# Antibody swaps against an HTH hxlR-type domain-containing protein

Target, a bacterial HTH hxlR-type domain-containing protein: MSNKLLLKNSNIVSLRSKCPLSCALDILGDKWSLLIIRDMLHFKKKTFKDFFASDENIASNILSSRLKRLEKFGIISKTKLRNNKKTNIYRLTSTGLELIPAILELSKWGYKNVKALNSKKLDFLATNSSKEKIMENLKHAYLNAVK

Starting heavy (HC) and light (LC) variable domains, each numbered sequentially: VH: EVQLQESGPSLVKPSQTLSLTCSVTGDNVYAYPWSWIRKFPGNKLEYMGYIGPFYYINYHPSLKSRISITRDTSKNQYYLQLNSVTTEDTATYYCARGRMEYWGQGTSVTVSS VL: DIVLTQSPATLSVTPGDSVSLSCRASQSINSSLHWYQQKSHESPRLLIKYADDLESGIPSRFSGSGSGTDFTLSINSVETEDFGMYFCQQRRRSPITFGGGTKLEIK

The predicted pose of the binder on its target:
């Protein structure tokens, strides 16, 4: 399940155009896919039960469908625990981890443009750490958590 | 290993601001969501809120007007401020990581004249 | 807010007994129910996550079951170190809430 193999598997989903943004949306352009990735990065979620307990109240059939799609496109991978063959463990691939900057920028845009009436300034905007250091720390924390 | 330690005053007067610090070792305070929980006399637990690595700050609705959770990555600490305290805020305060698998030892705070 | 009702409030048992502690949710939380133990002067300790998943390092005499609104923590052959408070917690809906606790005490 290398990134090279997944990047070459274009026959599975019909792409609407050659525009890279359009291609990305053909894979990720729903209400749930990026939130699943957020939860893996933010809360180190690994199992279906983990993802199902989201604030956005994803339905189980939708969650199942989105996990399968993310796996199909090589964004996440699925394994079994060595001593528990009933539970799938989901992990971000290196291709999936490349989405960290996009999720960060989309969250910043959402905070700036869609915030509630009583919104407080988010911690990221108040921190003195660089965006690059924040992204590296998050990637490192994720990789360390899934060893 | 991850360790969390709460610190701050044990006595606060009504109408003042309660300020607590959680010092984190063995982990990066920026890389996880970090929570505050309190336990009232009578063994009632209340989840107060968390601060996350992206843009997530989530507060219990009953506290939203009085609570602030912040952090300082250079000190590897995160903080609780609770404004306009009353005797009803007397509790043991805990900091906790993420999905609450790691907890601090707790710090007892009494609000009284 | 989702209210979690724990029963009984107090459960008095002899070491070696097997016991069950109940947690009932005011609405379905599917399997997003977690159990904590808190002994005197200690922090809460996570025992069971997602209704039935035993946390690493917790003795196998602890087990959990249930889904939806009715949940059970079972302790097979209670040991003296098991006495203390037990809390359930839901994480399905914000705000996260805890049950009122069950005190497990020696009789």
């Amino acid at each position: 399940m290398s990134n090279k193999l997944l990047l070459k598997n274009s026959n599975i989903v019909s792409l609407r155009s050659k525009c890279p943004l359009s291609c990305a949306l053909d894979i990720l352009g729903d209400k749930w896919s990026l939130l699943i990735i957020r939860d893996m990065l933010h809360f180190k979620k690994k199992t279906f039960k983990d993802f199902f307990a989201s604030d956005e109240n994803i339905a189980s059939n939708i969650l199942s469908s989105r996990l399968k799609r993310l796996e199909k496109f090589g964004i996440i991978s699925k394994t079994k625990l060595r001593n528990n063959k009933k539970t799938n463990i989901y992990r971000l691939t290196s291709t999936g981890l490349e989405l960290i900057p996009a999720i960060l920028e989309l969250s910043k845009w959402g905070y700036k443009n869609v915030k509630a009436l009583n919104s407080k300034k988010l911690d990221f905007l108040a921190t003195n750490s660089s965006k690059e250091k924040i992204m590296e720390n998050l990637k490192h924390a994720y990789l360390n958590a899934v060893k | 290993e991850v360790q969390l330690q709460e610190s701050g005053p044990s006595l606060v007067k009504p109408s003042q601001t309660l300020s607590l610090t959680c010092s984190v070792t063995g982990d990066n305070v920026y890389a996880y969501p970090w929570s505050w929980i309190r336990k009232f006399p009578g063994n009632k637990l209340e989840y107060m809120g968390y601060i996350g690595p992206f843009y997530y700050i989530n507060y219990h609705p009953s506290l939203k007007s009085r609570i602030s959770i912040t952090r300082d990555t250079s000190k590897n600490q995160y903080y609780l401020q609770l404004n306009s305290v009353t005797t009803e805020d007397t509790a043991t305060y805990y900091c906790a990581r993420g999905r609450m698998e790691y907890w601090g030892q707790g710090t007892s705070v009494t609000v009284s004249s | 807010d989702i209210v979690l009702t724990q029963s009984p409030a107090t459960l008095s048992v002899t070491p070696g007994d097997s016991v069950s502690l109940s947690c009932r949710a005011s609405q379905s939380i599917n399997s997003s129910l977690h159990w904590y133990q808190q002994k005197s002067h200690e922090s809460p300790r996570l025992l069971i996550k997602y209704a039935d998943d035993l946390e690493s390092g917790i003795p196998s005499r602890f087990s959990g079951s249930g889904s939806g609104t009715d949940f059970t923590l079972s302790i097979n052959s209670v040991e003296t170190e098991d006495f203390g408070m037990y809390f359930c917690q839901q994480r399905r809906r914000s705000p996260i809430t805890f049950g009122g606790g069950t005190k497990l005490e020696i009789k």

All structures and outcomes here are model predictions, plausible but unverified by experiment.

## The first two HC loops

The first design swapped N to F at HC position 28 and Y to M at HC position 56. N28 had grazed target N137, while Y56 lay against target R38 and H42 and hydrogen-bonded to R38. With these swaps, the binder was predicted to bind more tightly, and this design became the reference, the best so far and the base for further swaps. F28 found no stable contact, but M56 touched R38, H42 and F43. Flexible methionine may have fitted this patch better, though neither swap was tested alone.

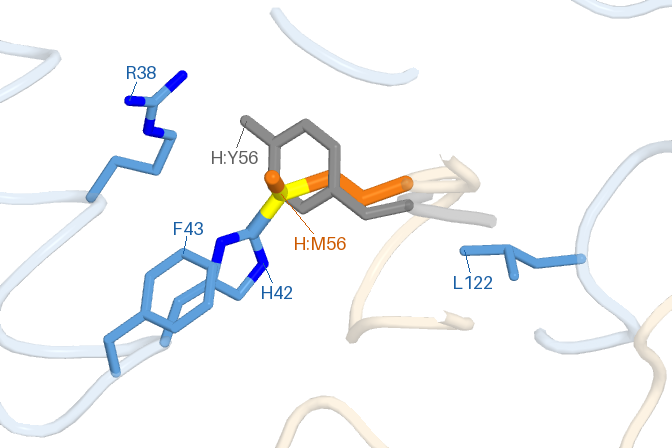
Y to M at HC position 56 near target R38, H42 and F43, with the old side chain gray, the new one orange and target residues blue. The close-ups each come from a single predicted structure, whose polar contacts are dashed; the text goes by what most predictions agree on, which may be fewer bonds.

Next came Y to F at HC position 32, which rested on target K44, and F to Y at HC position 54, which touched target L104, F124 and L138. Predicted binding after these swaps was weaker. F32 stayed on K44, while Y54 left L138 and hydrogen-bonded to H42. Its hydroxyl may have suited the oily surroundings poorly, or the hydroxyl removed from position 32 may have mattered.

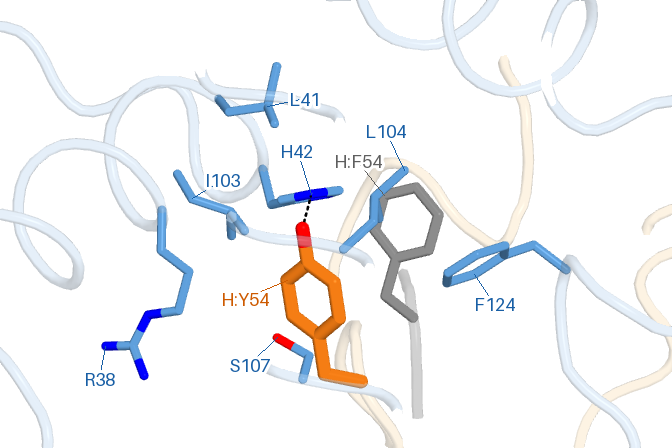
F to Y at HC position 54, with target H42, L104 and F124.

The contact with target K44 was then changed alone, by Y to V at HC position 32. Benchmarked against the reference, this variant ranked lower for predicted binding. V32 still touched K44, so that contact did not explain the drop, although LC R92 lost its contact with target F52.

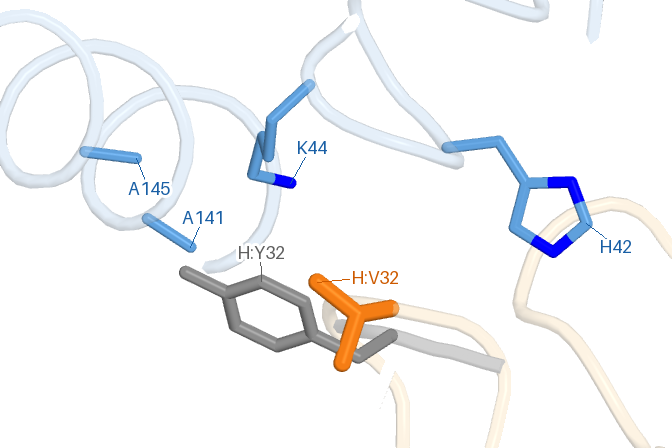
Y to V at HC position 32, with target K44 and A141.

Another design swapped Y to D at HC position 30, where the tyrosine leaned on target N137 and hydrogen-bonded to it. The modelled interaction benefited, and this became the reference. D30 kept both contacts, HC F28 settled against N137, and HC T73 hydrogen-bonded to target S129. The shorter side chain perhaps let the loop sit closer.

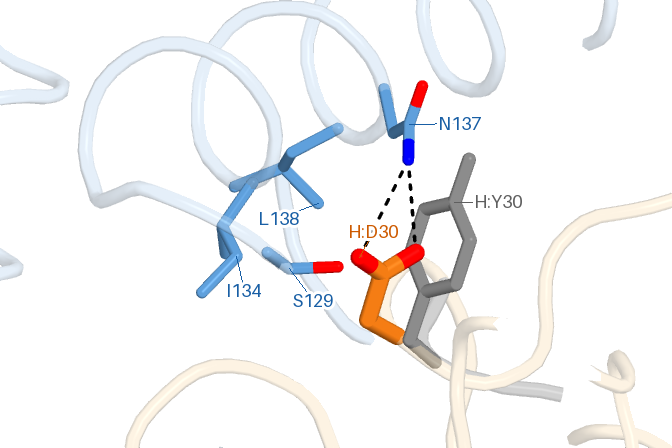
Y to D at HC position 30, with target S129 and N137.

The next swaps were all in the HC: F to Y at position 28, F to S at position 54 and Y to T at position 55. F28 had touched target N137, F54 had filled a pocket including target I103, L104, I134 and L138, and Y55 had covered target S107, K108, Y111 and L125. With these swaps, the binder was expected to bind far less tightly. Y28 gained a hydrogen bond to H140, but S54 touched only L104 and T55 only F124. Replacing the rings with small polar groups probably sacrificed much hydrophobic packing.

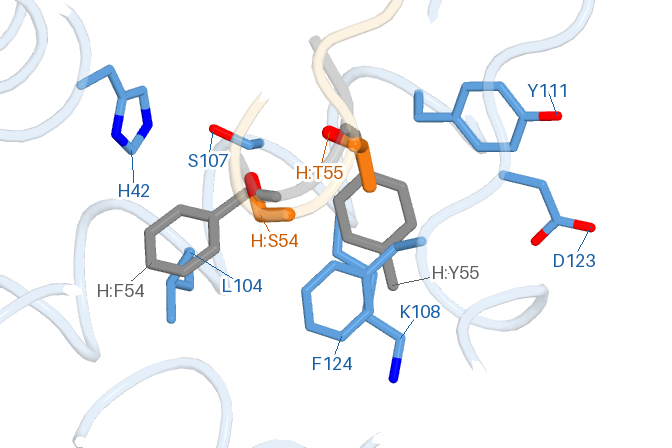
F to S at HC position 54 and Y to T at HC position 55, with target L104, K108, Y111 and F124.

A swap of P to G at HC position 33 removed a ring that sat against target H42 and F43. Computed binding afterwards was weaker. G33 only brushed H42, although HC Y50 picked up both target residues. Proline likely supplied both packing surface and loop rigidity, which glycine lacks.

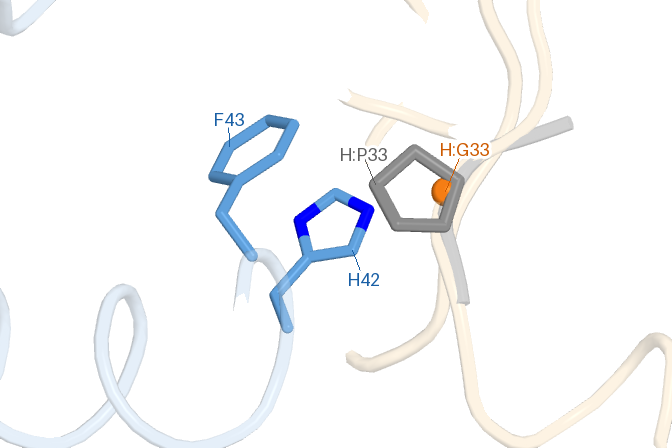
P to G at HC position 33, with target H42 and F43.

## Around target H42, L138 and F52

One design combined P to T at HC position 53, F to Y at HC position 54 and S to R at LC position 32. P53 had touched target H42 and L138, F54 had occupied the pocket, and S32 had grazed target A53. Against the reference, it ranked far lower for predicted binding. T53 hydrogen-bonded to H42, and R32 to N57 and the F52 backbone, but both HC positions left L138. The new polar bonds apparently could not repay the lost packing.

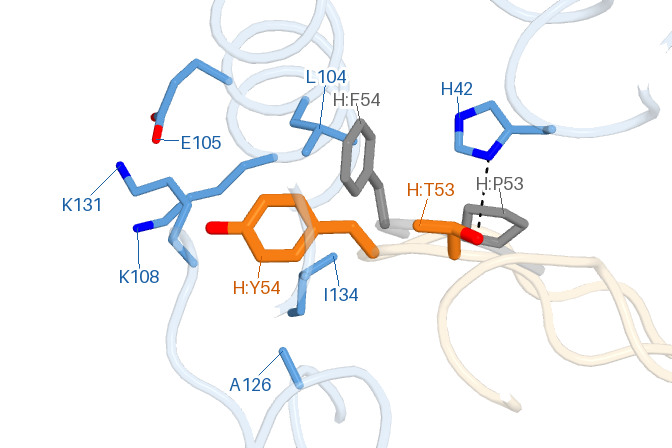
P to T at HC position 53 and F to Y at HC position 54, with target H42, L104, K108 and I134.

Then came D to P at HC position 30, which hydrogen-bonded to target N137, and Y to N at HC position 50, which skimmed target F43. The modelled interaction suffered greatly. P30 only grazed L138, and N50 held no lasting contact. Losing the N137 bond was a plausible cause, though either swap could also have distorted its loop.

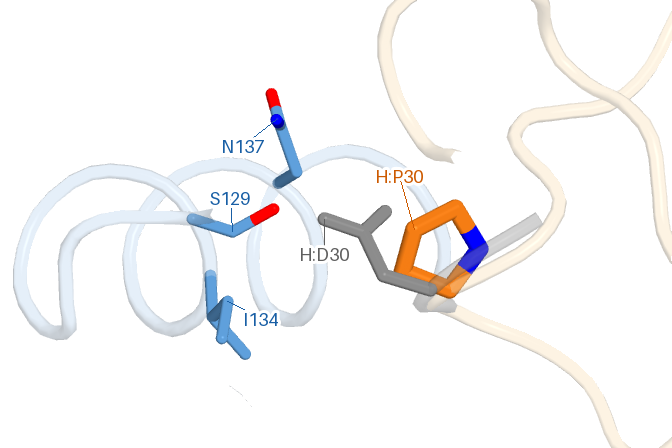
D to P at HC position 30, with target I134 and N137.

The following design swapped A to D at HC position 31 and F to L at HC position 54. A31 had touched target L138 and bonded to target K44 through its backbone, while F54 had filled the pocket. With these swaps, the binder was predicted to bind far less tightly. The model could not place it reliably, leaving no contacts to interpret. A charge beside oily L138 might have been costly, but the swaps were not separated.

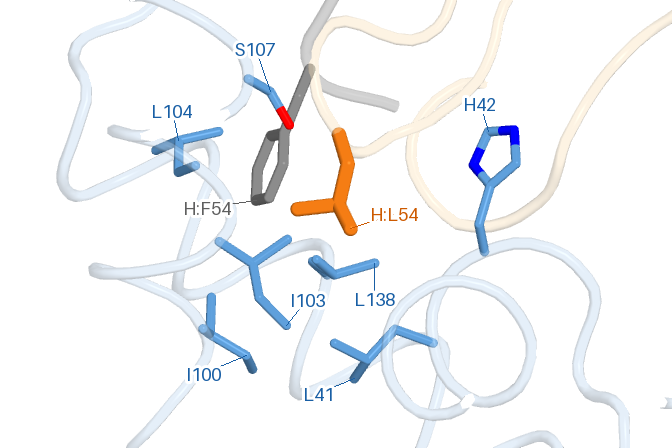
F to L at HC position 54, with target I103, L104 and L138.

## Target K44, D50 and the LC edge

The next HC swaps were F to Q at position 28, Y to D at position 32 and R to Q at position 99. F28 had touched target N137, Y32 had touched target K44 and A141, and R99 had formed a salt bridge with target D50. Predicted binding afterwards was much weaker. Q28 stayed on N137 and D32 paired with K44, but Q99 touched F43 instead of D50, and LC Y50 lost its hydrogen bond to D50. The new salt bridge may not have offset the lost D50 bonds.

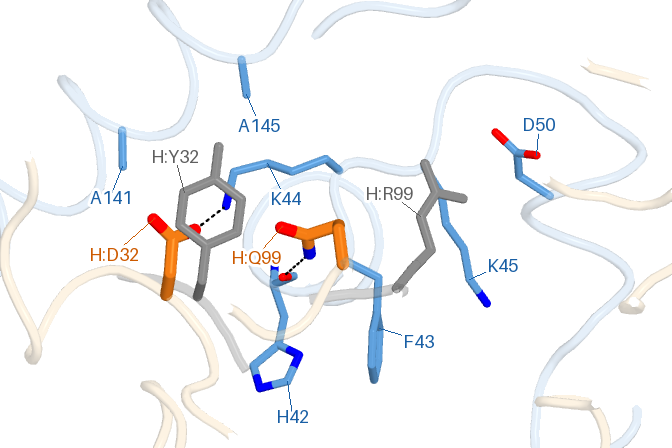
Y to D at HC position 32 and R to Q at HC position 99, with target F43, K44 and D50.

Another design paired Y to N at HC position 32, beside target K44 and A141, with N to D at LC position 30, beside target F52. Benchmarked against the reference, it ranked about equally for predicted binding and was not carried forward. N32 hydrogen-bonded to K44, and LC D30 stayed on F52. That bond perhaps made up for the missing ring.

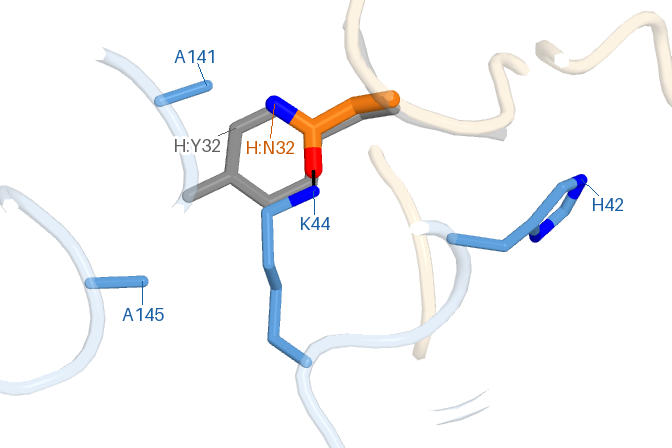
Y to N at HC position 32, with target K44 and A141.

Next were Y to F at HC position 50, Y to F at HC position 55 and R to K at LC position 92. Y50 had skimmed target F43, Y55 had covered target S107, K108, Y111 and L125, and R92 had hydrogen-bonded to target N57 and the F52 backbone. The modelled interaction was essentially unaffected, and the reference stood. Both rings kept similar contacts, while K92 made only glancing ones. The hydroxyls and the arginine's bonds therefore seemed dispensable.

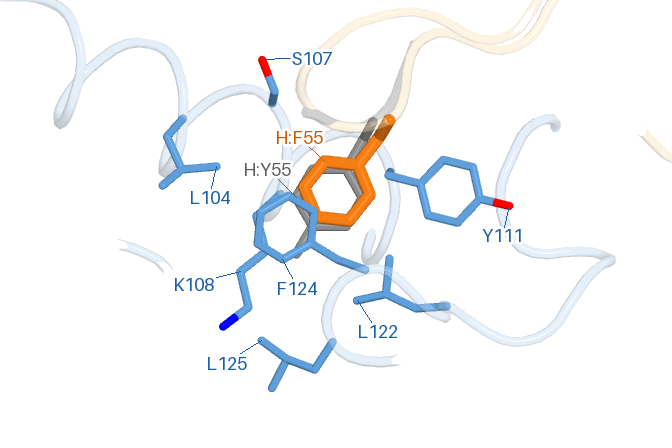
Y to F at HC position 55, with target S107, K108 and Y111.

A swap of E to M at LC position 55 changed a residue with no persistent target contact. With it, the binder was predicted to bind about as tightly, and the reference was kept. M55 also stayed clear of the target, which likely explained the result.

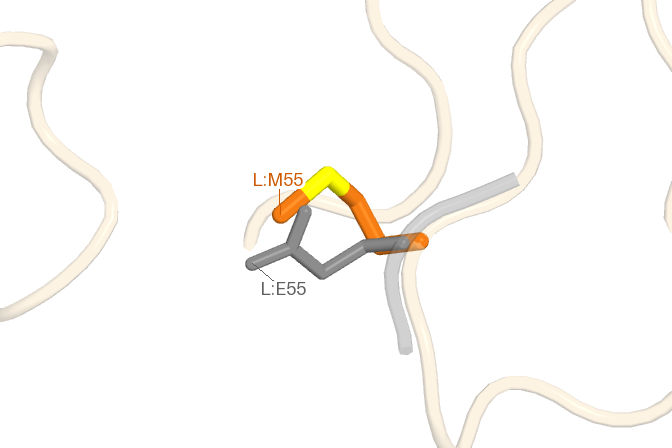
E to M at LC position 55, with no target residue near enough to draw.

A further design swapped Y to N at HC position 32, F to L at HC position 54 and D to E at LC position 53. Y32 had touched target K44 and A141, F54 had filled the pocket, and D53 had barely reached target K49. Predicted binding after these swaps was stronger, and all were kept. N32 hydrogen-bonded to K44, and the longer E53 formed a salt bridge with K49. L54 nestled against R38, I103, L104 and L138, and made a backbone hydrogen bond to S107. No swap could be credited alone, but leucine's tolerance here cast suspicion on HC D31 in the earlier pairing.

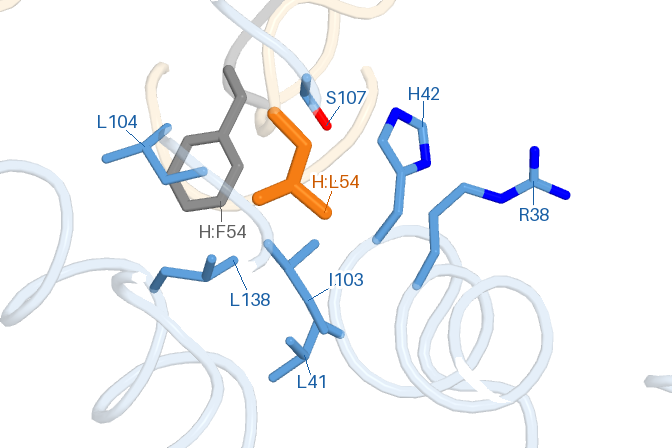
F to L at HC position 54, with target R38, I103, L104, S107 and L138.

## What this target favors

That design was the overall best, with a confidently modelled interface and far stronger predicted binding than the start. It carried HC F28, D30, N32, L54 and M56, plus LC E53.

Final sequences: VH: EVQLQESGPSLVKPSQTLSLTCSVTGDFVDANPWSWIRKFPGNKLEYMGYIGPLYMINYHPSLKSRISITRDTSKNQYYLQLNSVTTEDTATYYCARGRMEYWGQGTSVTVSS VL: DIVLTQSPATLSVTPGDSVSLSCRASQSINSSLHWYQQKSHESPRLLIKYADELESGIPSRFSGSGSGTDFTLSINSVETEDFGMYFCQQRRRSPITFGGGTKLEIK

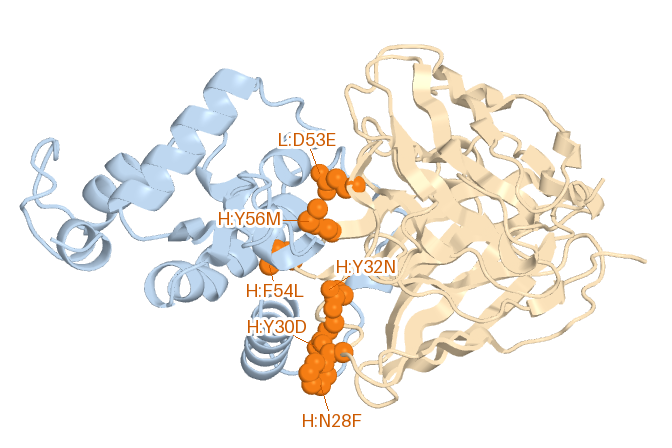
The final complex, with the target pale blue, the binder pale orange and side chains that differ from the start as orange spheres.

The predictions favored a hydrophobic center: leucine or phenylalanine at HC 54 against target I103, L104 and L138, and an aromatic ring at HC 55 over target S107 and K108. Around target H42, they favored prolines at HC 33 and 53 and methionine at HC 56.

At the rim, they favored polar partners: HC D30 for target N137, HC N32 or Y32 for target K44, HC R99 for target D50 and LC E53 for target K49. Much of this evidence came from combined swaps.

They disfavored valine at HC 32 and glycine at HC 33, each tested alone. Less certainly, they argued against hydroxyl-bearing side chains at HC 53 and 54, a small residue at HC 55, proline at HC 30, aspartate at HC 31 and removing the charge at HC 99.